The target was a Panacea domain-containing protein from Rhodopseudomonas.

Target sequence: MTTFSTAPYDAREIANYLLDYADRKRLDLTQISLLKLIYFCHGWYLVYKERPLIKNEFEAWENGPVVRVVRDAFKHHGKFKIDTRASKFDLLTGEVLAVRPNLLPDDGKFVEEIFDLYQGFGPWDLRDLTHDEGSPWAKLWNSEEVIARFGMRIRDEEIRAHFSLKGIRNSV

Starting nanobody, numbered sequentially along the chain: QVQLQESGGGLVQAGGSLRLSCAASGSDISDYLVGWYRQAPGKQREFVAISSESNYLIAGSVKGRFTISRDNAKNTVYLQMNSLEPEDTAVYYCNVSSFGLNYWGQGTQVTVSA

Every structure and outcome here came from computation, and no binding was measured.

## Mutant 1

N55G+L57F+I58Y was predicted to be deleterious relative to the starting baseline. In the binder's CDR2, N55 had hydrogen-bonded to the backbone of target E113, L57 had nestled against hydrophobic W44, I114 and L117, and the backbone of I58 had bonded to Y48. The mutant docked differently: G55 made no lasting contact, F57 met target L129 and V172, and Y58 only grazed D125. With the whole pose changed, no single mutation could be blamed.

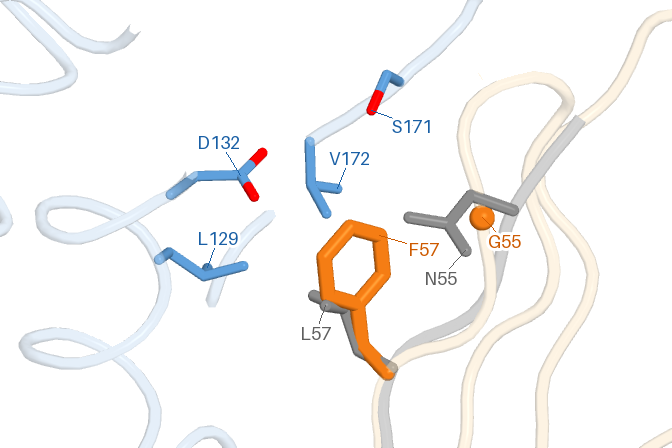
L57F and N55G near target L129, D132, S171 and V172, with the old binder overlaid on the new pose (old side chains gray, new orange, target blue). Only one of the repeated predictions is pictured each time, with dashes for its possible hydrogen bonds; some don't hold up in repeat predictions, and the text doesn't count them.

## Mutant 2

S54H+G100R weakened predicted binding. In CDR2, S54 had hydrogen-bonded to the backbone of target D116 and L117, whereas H54 only rested against Q119. In CDR3, G100 had formed backbone hydrogen bonds with target D128 and E133, but R100 found no consistent partner. Losing these bonds without replacement may have been the cost.

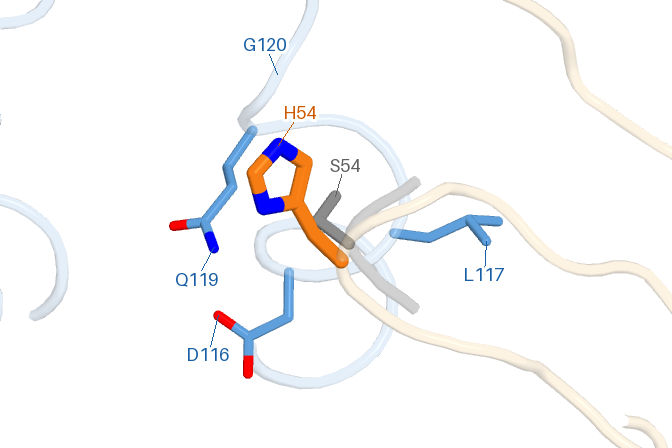
S54H beside target D116, L117, Q119 and G120.

## Mutant 3

L57I+Y103T was predicted to be severely damaging. Binder L57 had lain against target W44, I114 and L117, while Y103 in CDR3 had no stable contact. The mutant could not be placed reliably. Isoleucine is as hydrophobic as leucine but branches closer to the backbone, which may have fitted this patch poorly, although Y103T could also have disturbed the binder itself.

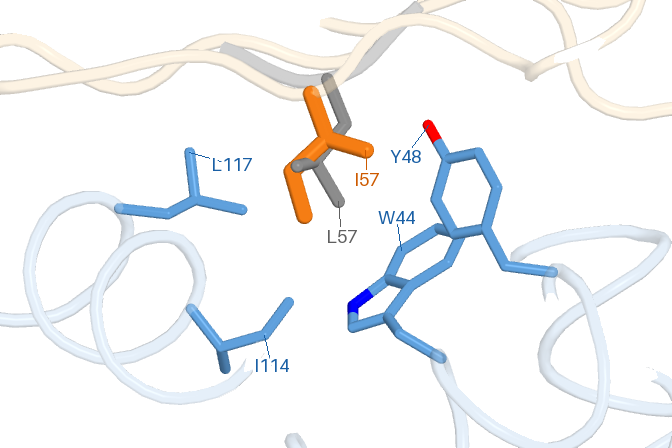
L57I with target W44, Y48, I114 and L117.

## Mutant 4

L33I+A59L gave a much poorer predicted binder, with no dependable docking. L33 in CDR1 had sat against a hydrophobic cluster of target L117, Y118, F121 and L129, and A59 in CDR2 had brushed Y48. Both replacements were nonpolar, so altered shape or added bulk was a likelier problem than polarity.

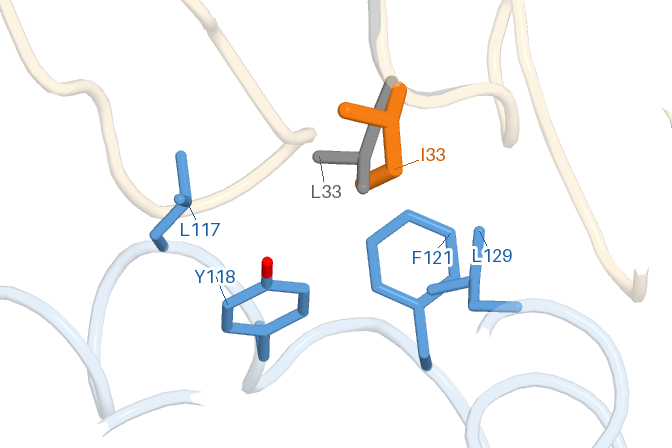
L33I overlaid on the baseline pose, near target L117, Y118, F121 and L129.

## Mutant 5

With D31F+S97K, predicted binding was sharply reduced. D31 in CDR1 had only skimmed target F121, but S97 in CDR3 had hydrogen-bonded to target K166. No trustworthy complex emerged. A lysine at 97 would have faced another positive charge, making repulsion a plausible cause, though D31F was not tested separately.

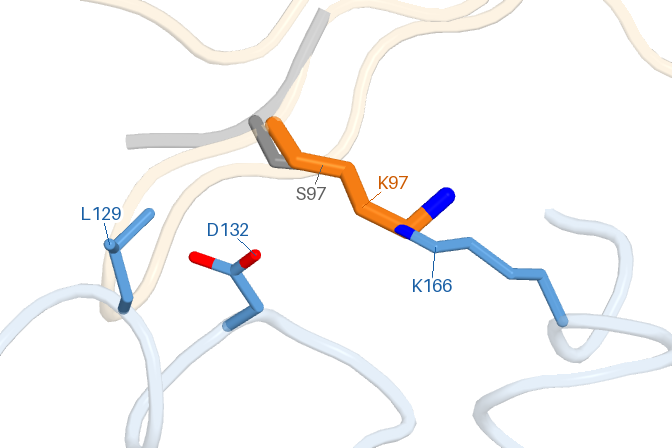
S97K superimposed on the baseline pose, with target L129, D132 and K166.

## Mutant 6

S52T+N102D was predicted to be highly deleterious, and its placement was uncertain. S52 in CDR2 had lain against target L117 and hydrogen-bonded to its backbone. Threonine kept the hydroxyl but added a methyl group that may have crowded this contact. N102 in CDR3 had lightly touched target D132, E133, K166 and G167, so aspartate could also have been repelled by the acidic residues.

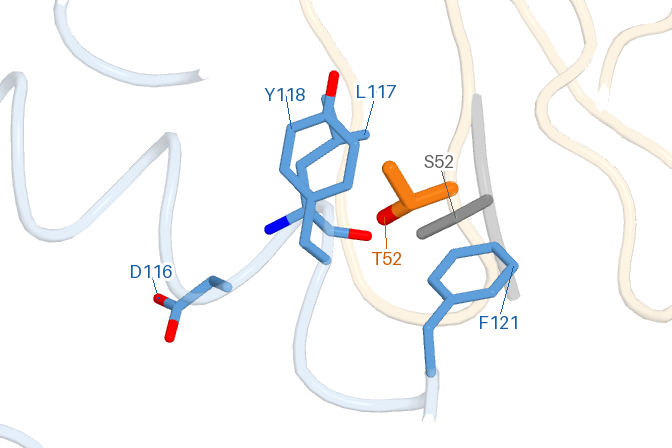
S52T laid over the baseline pose, beside target D116, L117, Y118 and F121.

## Mutant 7

Y32F+L33F made predicted binding far weaker. In CDR1, Y32 had made only a glancing contact with target F121, while L33 had engaged the cluster around it. The mutant had no convincing pose. Phenylalanine might seem a natural partner for target Y118 and F121, but a rigid ring at 33 may not have fitted where leucine did.

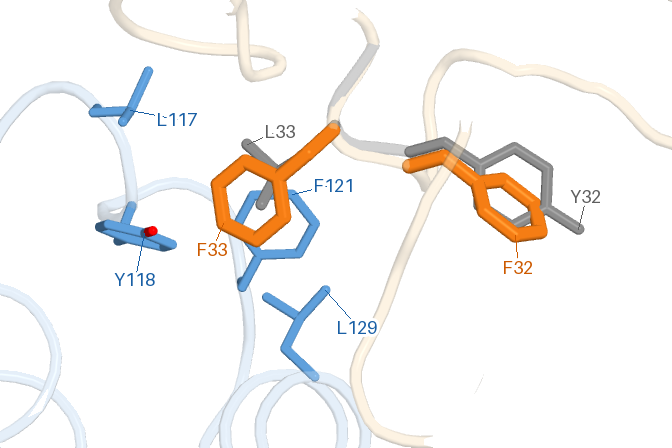
L33F and Y32F overlaid on the baseline pose, with target L117, Y118, F121 and L129.

## Mutant 8

S54H+N55G+S97E was predicted to be advantageous and became the baseline. In CDR3, E97 replaced the serine's hydrogen bond to target K166 with a salt bridge and leaned on L129, although it lay near the similarly charged D132. Binder I50 also gained contact with target L117.

H54 and G55 gave up the hydrogen bonds to the target backbone, with H54 still against Q119 and G55 just brushing D116 and L117. Binder G100 lost its backbone bonds too. The salt bridge was the most plausible compensation, consistent with the poor result of the mutant carrying S97K, but its effect was not isolated.

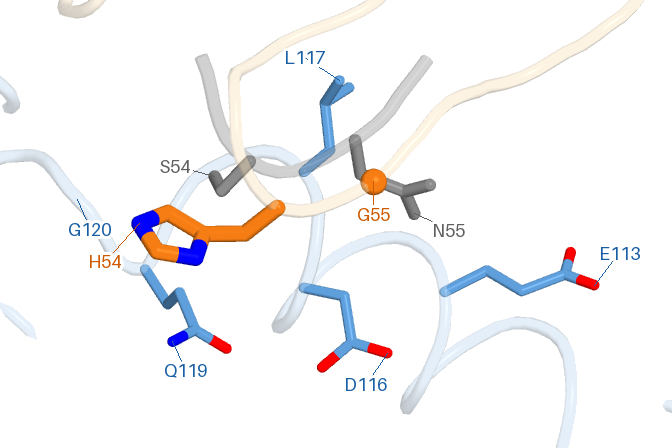
S54H and N55G alongside target E113, D116, L117, Q119 and G120.

## Mutant 9

G55I+I58R+A59N was a far poorer predicted binder than the new baseline. In CDR2, G55 had grazed target D116 and L117, I58 had bonded to Y48 through its backbone, and A59 had barely reached Y48. No reliable pose remained. All the replacements were larger, and losing glycine's flexibility may have strained the loop, but the contacts did not identify a cause.

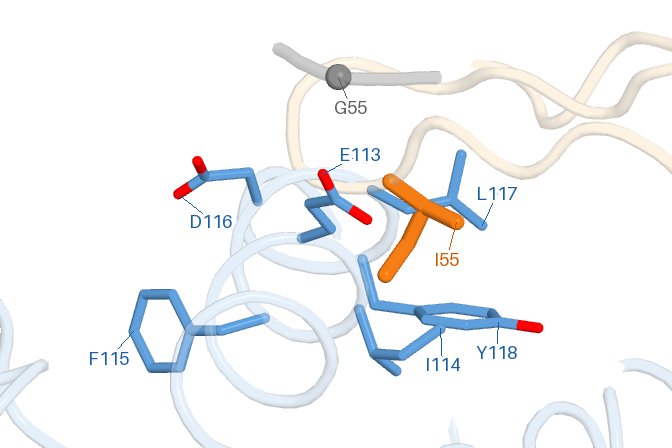
G55I superimposed on the baseline pose, next to target residues E113 to Y118.

## Mutant 10

S52M+Y56L+L57I greatly reduced predicted binding and left the docking unresolved. Methionine removed the hydroxyl at 52, where serine had bonded to the backbone of target L117. Y56 had only brushed that residue. Isoleucine again replaced L57 at the target's W44 patch, adding to the suspicion that its shape was unsuitable.

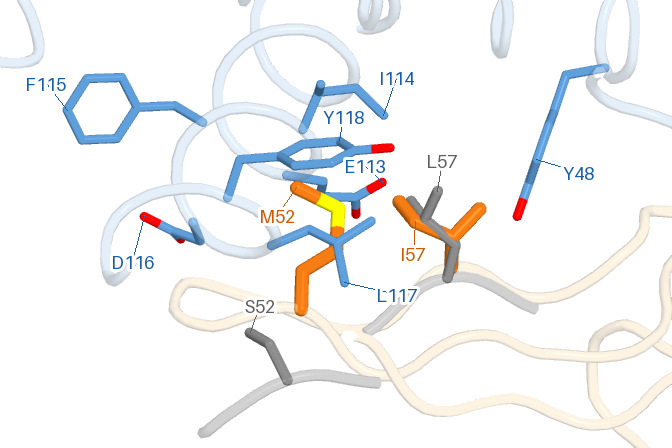
L57I and S52M laid over the baseline pose, with target Y48 and residues E113 to Y118.

## Mutant 11

L33Y+I50F was predicted to be very damaging. Binder L33 and I50, the latter in CDR2, had both contacted target L117, with L33 extending to Y118, F121 and L129, and I50 to W44. The mutant could not be docked with confidence, perhaps because aromatic rings overfilled space already occupied by aliphatic side chains.

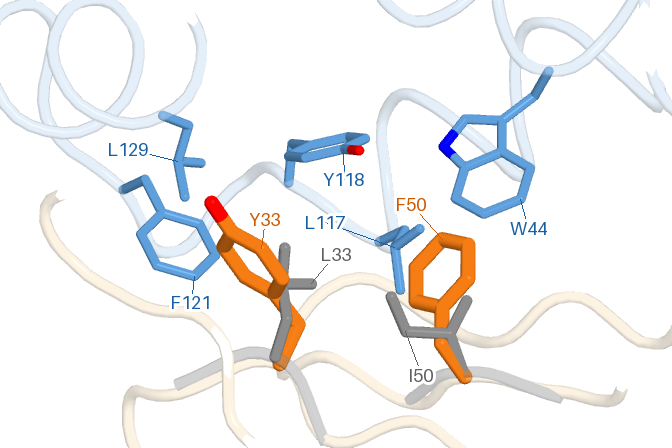
L33Y and I50F overlaid on the baseline pose, near target W44, L117, Y118, F121 and L129.

## Mutant 12

For D31L+L33S, predicted binding was much weaker, and no credible pose was found. A small, polar serine at 33 would have left much of the target's hydrophobic cluster uncovered. Leucine at 31, where aspartate had scarcely reached target F121, evidently did not make up for it and may have done harm itself.

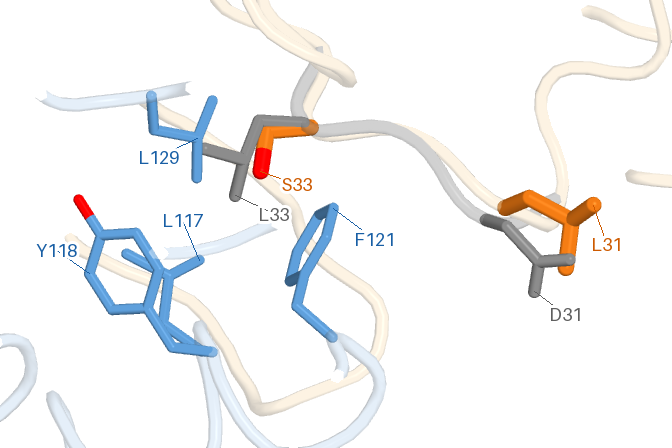
L33S and D31L superimposed on the baseline pose, with target L117, Y118, F121 and L129.

## Mutant 13

L57F+F99G was predicted to be beneficial, and both mutations joined the baseline. Binder F57 kept the contacts with target W44 and I114, let go of L117, and reached Y48 and F110. Its ring plausibly suited this aromatic patch. In CDR3, F99 had pressed against acidic target D125, whereas G99 lightly touched D125, D128 and L129, so removing an awkward pairing may also have helped. L57F had appeared in mutant 1 as well, but with different companions and in a different pose.

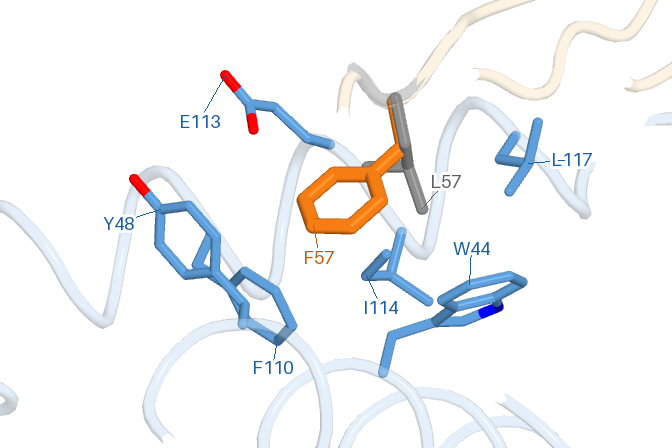
L57F among target W44, Y48, F110, E113, I114 and L117.

## Mutant 14

L33V+I50L was predicted to be strongly deleterious. The shorter V33 retained target L117, Y118 and F121 but lost L129, while L50 kept the contacts with W44 and L117. Binder F57 lost W44 and met E113, and framework K63 formed a salt bridge with E113 while approaching positively charged target K109. The lost hydrophobic contacts probably outweighed that gain.

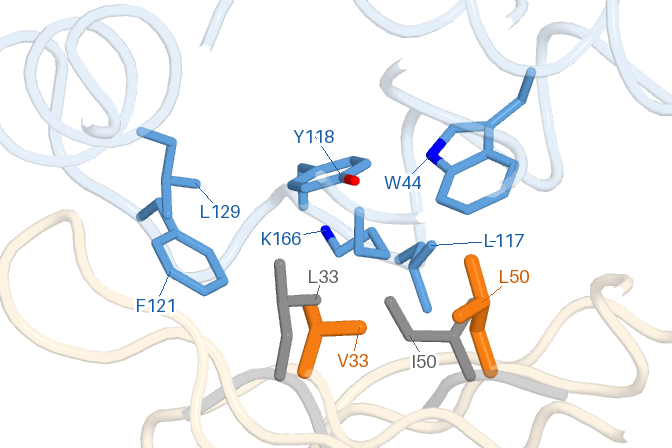
L33V and I50L with target W44, L117, Y118, F121, L129 and K166.

## Mutant 15

S52F+G100R yielded a much poorer predicted binder that had no reliable placement. Binder G100 had only skimmed target D128, L129 and D132, whereas S52 had hydrogen-bonded to the backbone of L117. Phenylalanine could not supply that side-chain bond. As with threonine and methionine at 52, extra bulk was a possible cause, though never tested alone.

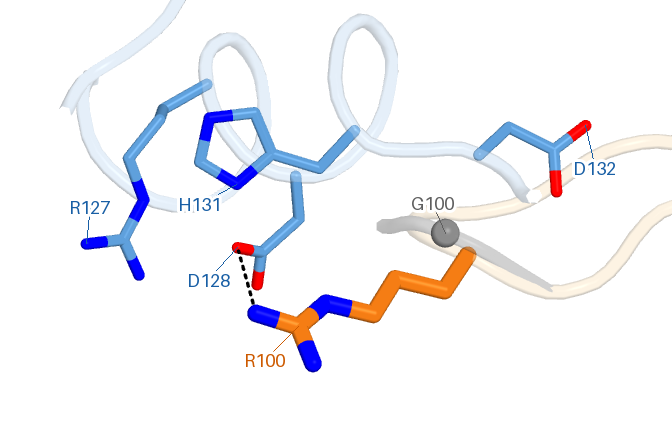
G100R near target R127, D128, H131 and D132.

## Mutant 16

Predicted binding fell steeply with G55R+N102L. Unlike glycine, R55 lay firmly against target E113, D116 and L117 and formed a salt bridge with E113. Binder H54 also gained a hydrogen bond to the backbone of Q119. However, N102 had by now been bonding to target D132, and L102 merely brushed D132 and K166. That loss, or strain in CDR2, may have outweighed the additions.

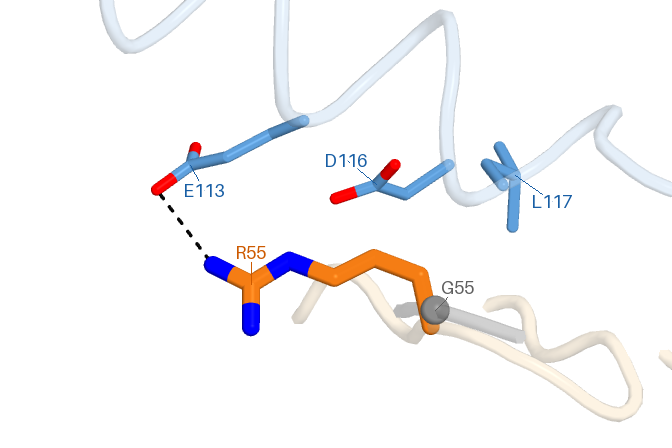
G55R beside target E113, D116 and L117.

## Mutant 17

G55Q+Y56T+G100S was predicted to be highly damaging. Binder Q55 made fuller contact with target E113, D116 and L117, and S100 settled against D128. Meanwhile, T56 lacked the tyrosine's faint contact with L117, and binder L33 lost target L129. That last loss echoed mutant 14, suggesting that gains elsewhere could not replace full coverage of the hydrophobic cluster.

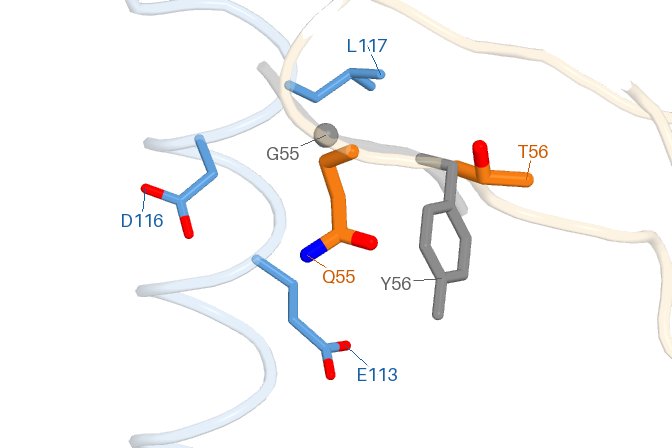
G55Q and Y56T near target E113, D116 and L117.

## Mutant 18

G100R+L101K improved predicted binding and was carried forward. Where G100 had only grazed the target, R100 lay against D128 and H131 and formed a salt bridge with D128, despite the nearby positive charge of R127. Neither leucine nor lysine at neighboring position 101 made a lasting contact. The arginine was the more visible explanation, though L101K may have acted indirectly. G100R had also featured in mutants 2 and 15, so its value apparently depended on the surrounding sequence.

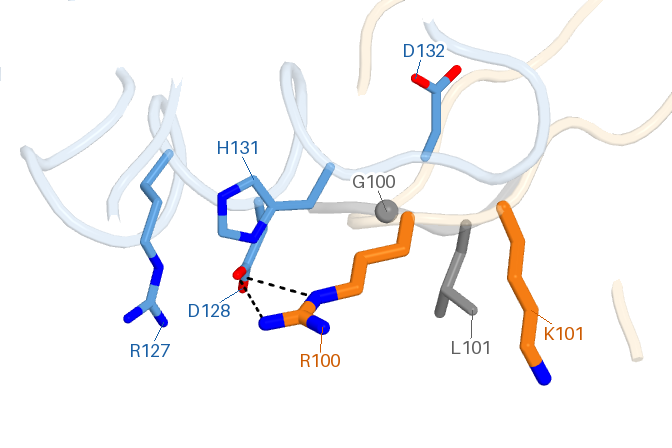
G100R and L101K with target R127, D128, H131 and D132.

## The resulting design

Mutant 18 was the best overall, carrying S54H+N55G+L57F+S97E+F99G+G100R+L101K. Its predicted binding was far stronger than the starting nanobody's, and its interface was modelled with confidence.

Final sequence: QVQLQESGGGLVQAGGSLRLSCAASGSDISDYLVGWYRQAPGKQREFVAISSEHGYFIAGSVKGRFTISRDNAKNTVYLQMNSLEPEDTAVYYCNVESGRKNYWGQGTQVTVSA

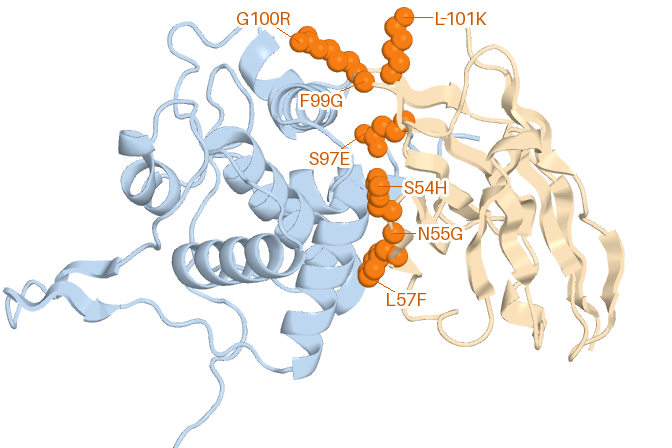
The final complex, with the target pale blue, the binder pale orange and side chains differing from the start as orange spheres.

## What the predictions favored

The predictions favored a closely fitted hydrophobic core: binder L33 against target L117, Y118, F121 and L129, I50 against W44 and L117, and aromatic F57 against W44, Y48, F110 and I114. Beside it, they favored a small serine at 52 bonding to the backbone of L117, and glycine at 55.

In CDR3, the preferred side chains complemented the target's charges, with E97 facing K166, R100 facing D128 and polar N102 bonding to D132. The binder's framework completed the interface: F47 met target W44 and V47, K63 paired with E113, and Y37, Q44, R45 and W104 covered the stretch from S164 to I168.

Because mutations were always combined, the warnings remained inferences. The predictions argued against replacing binder L33 or I50, enlarging S52 or G55, or introducing isoleucine at 57, a positive charge at 97, or an acidic or hydrophobic residue at 102. They also disfavored gaining outer contacts at the expense of the hydrophobic core.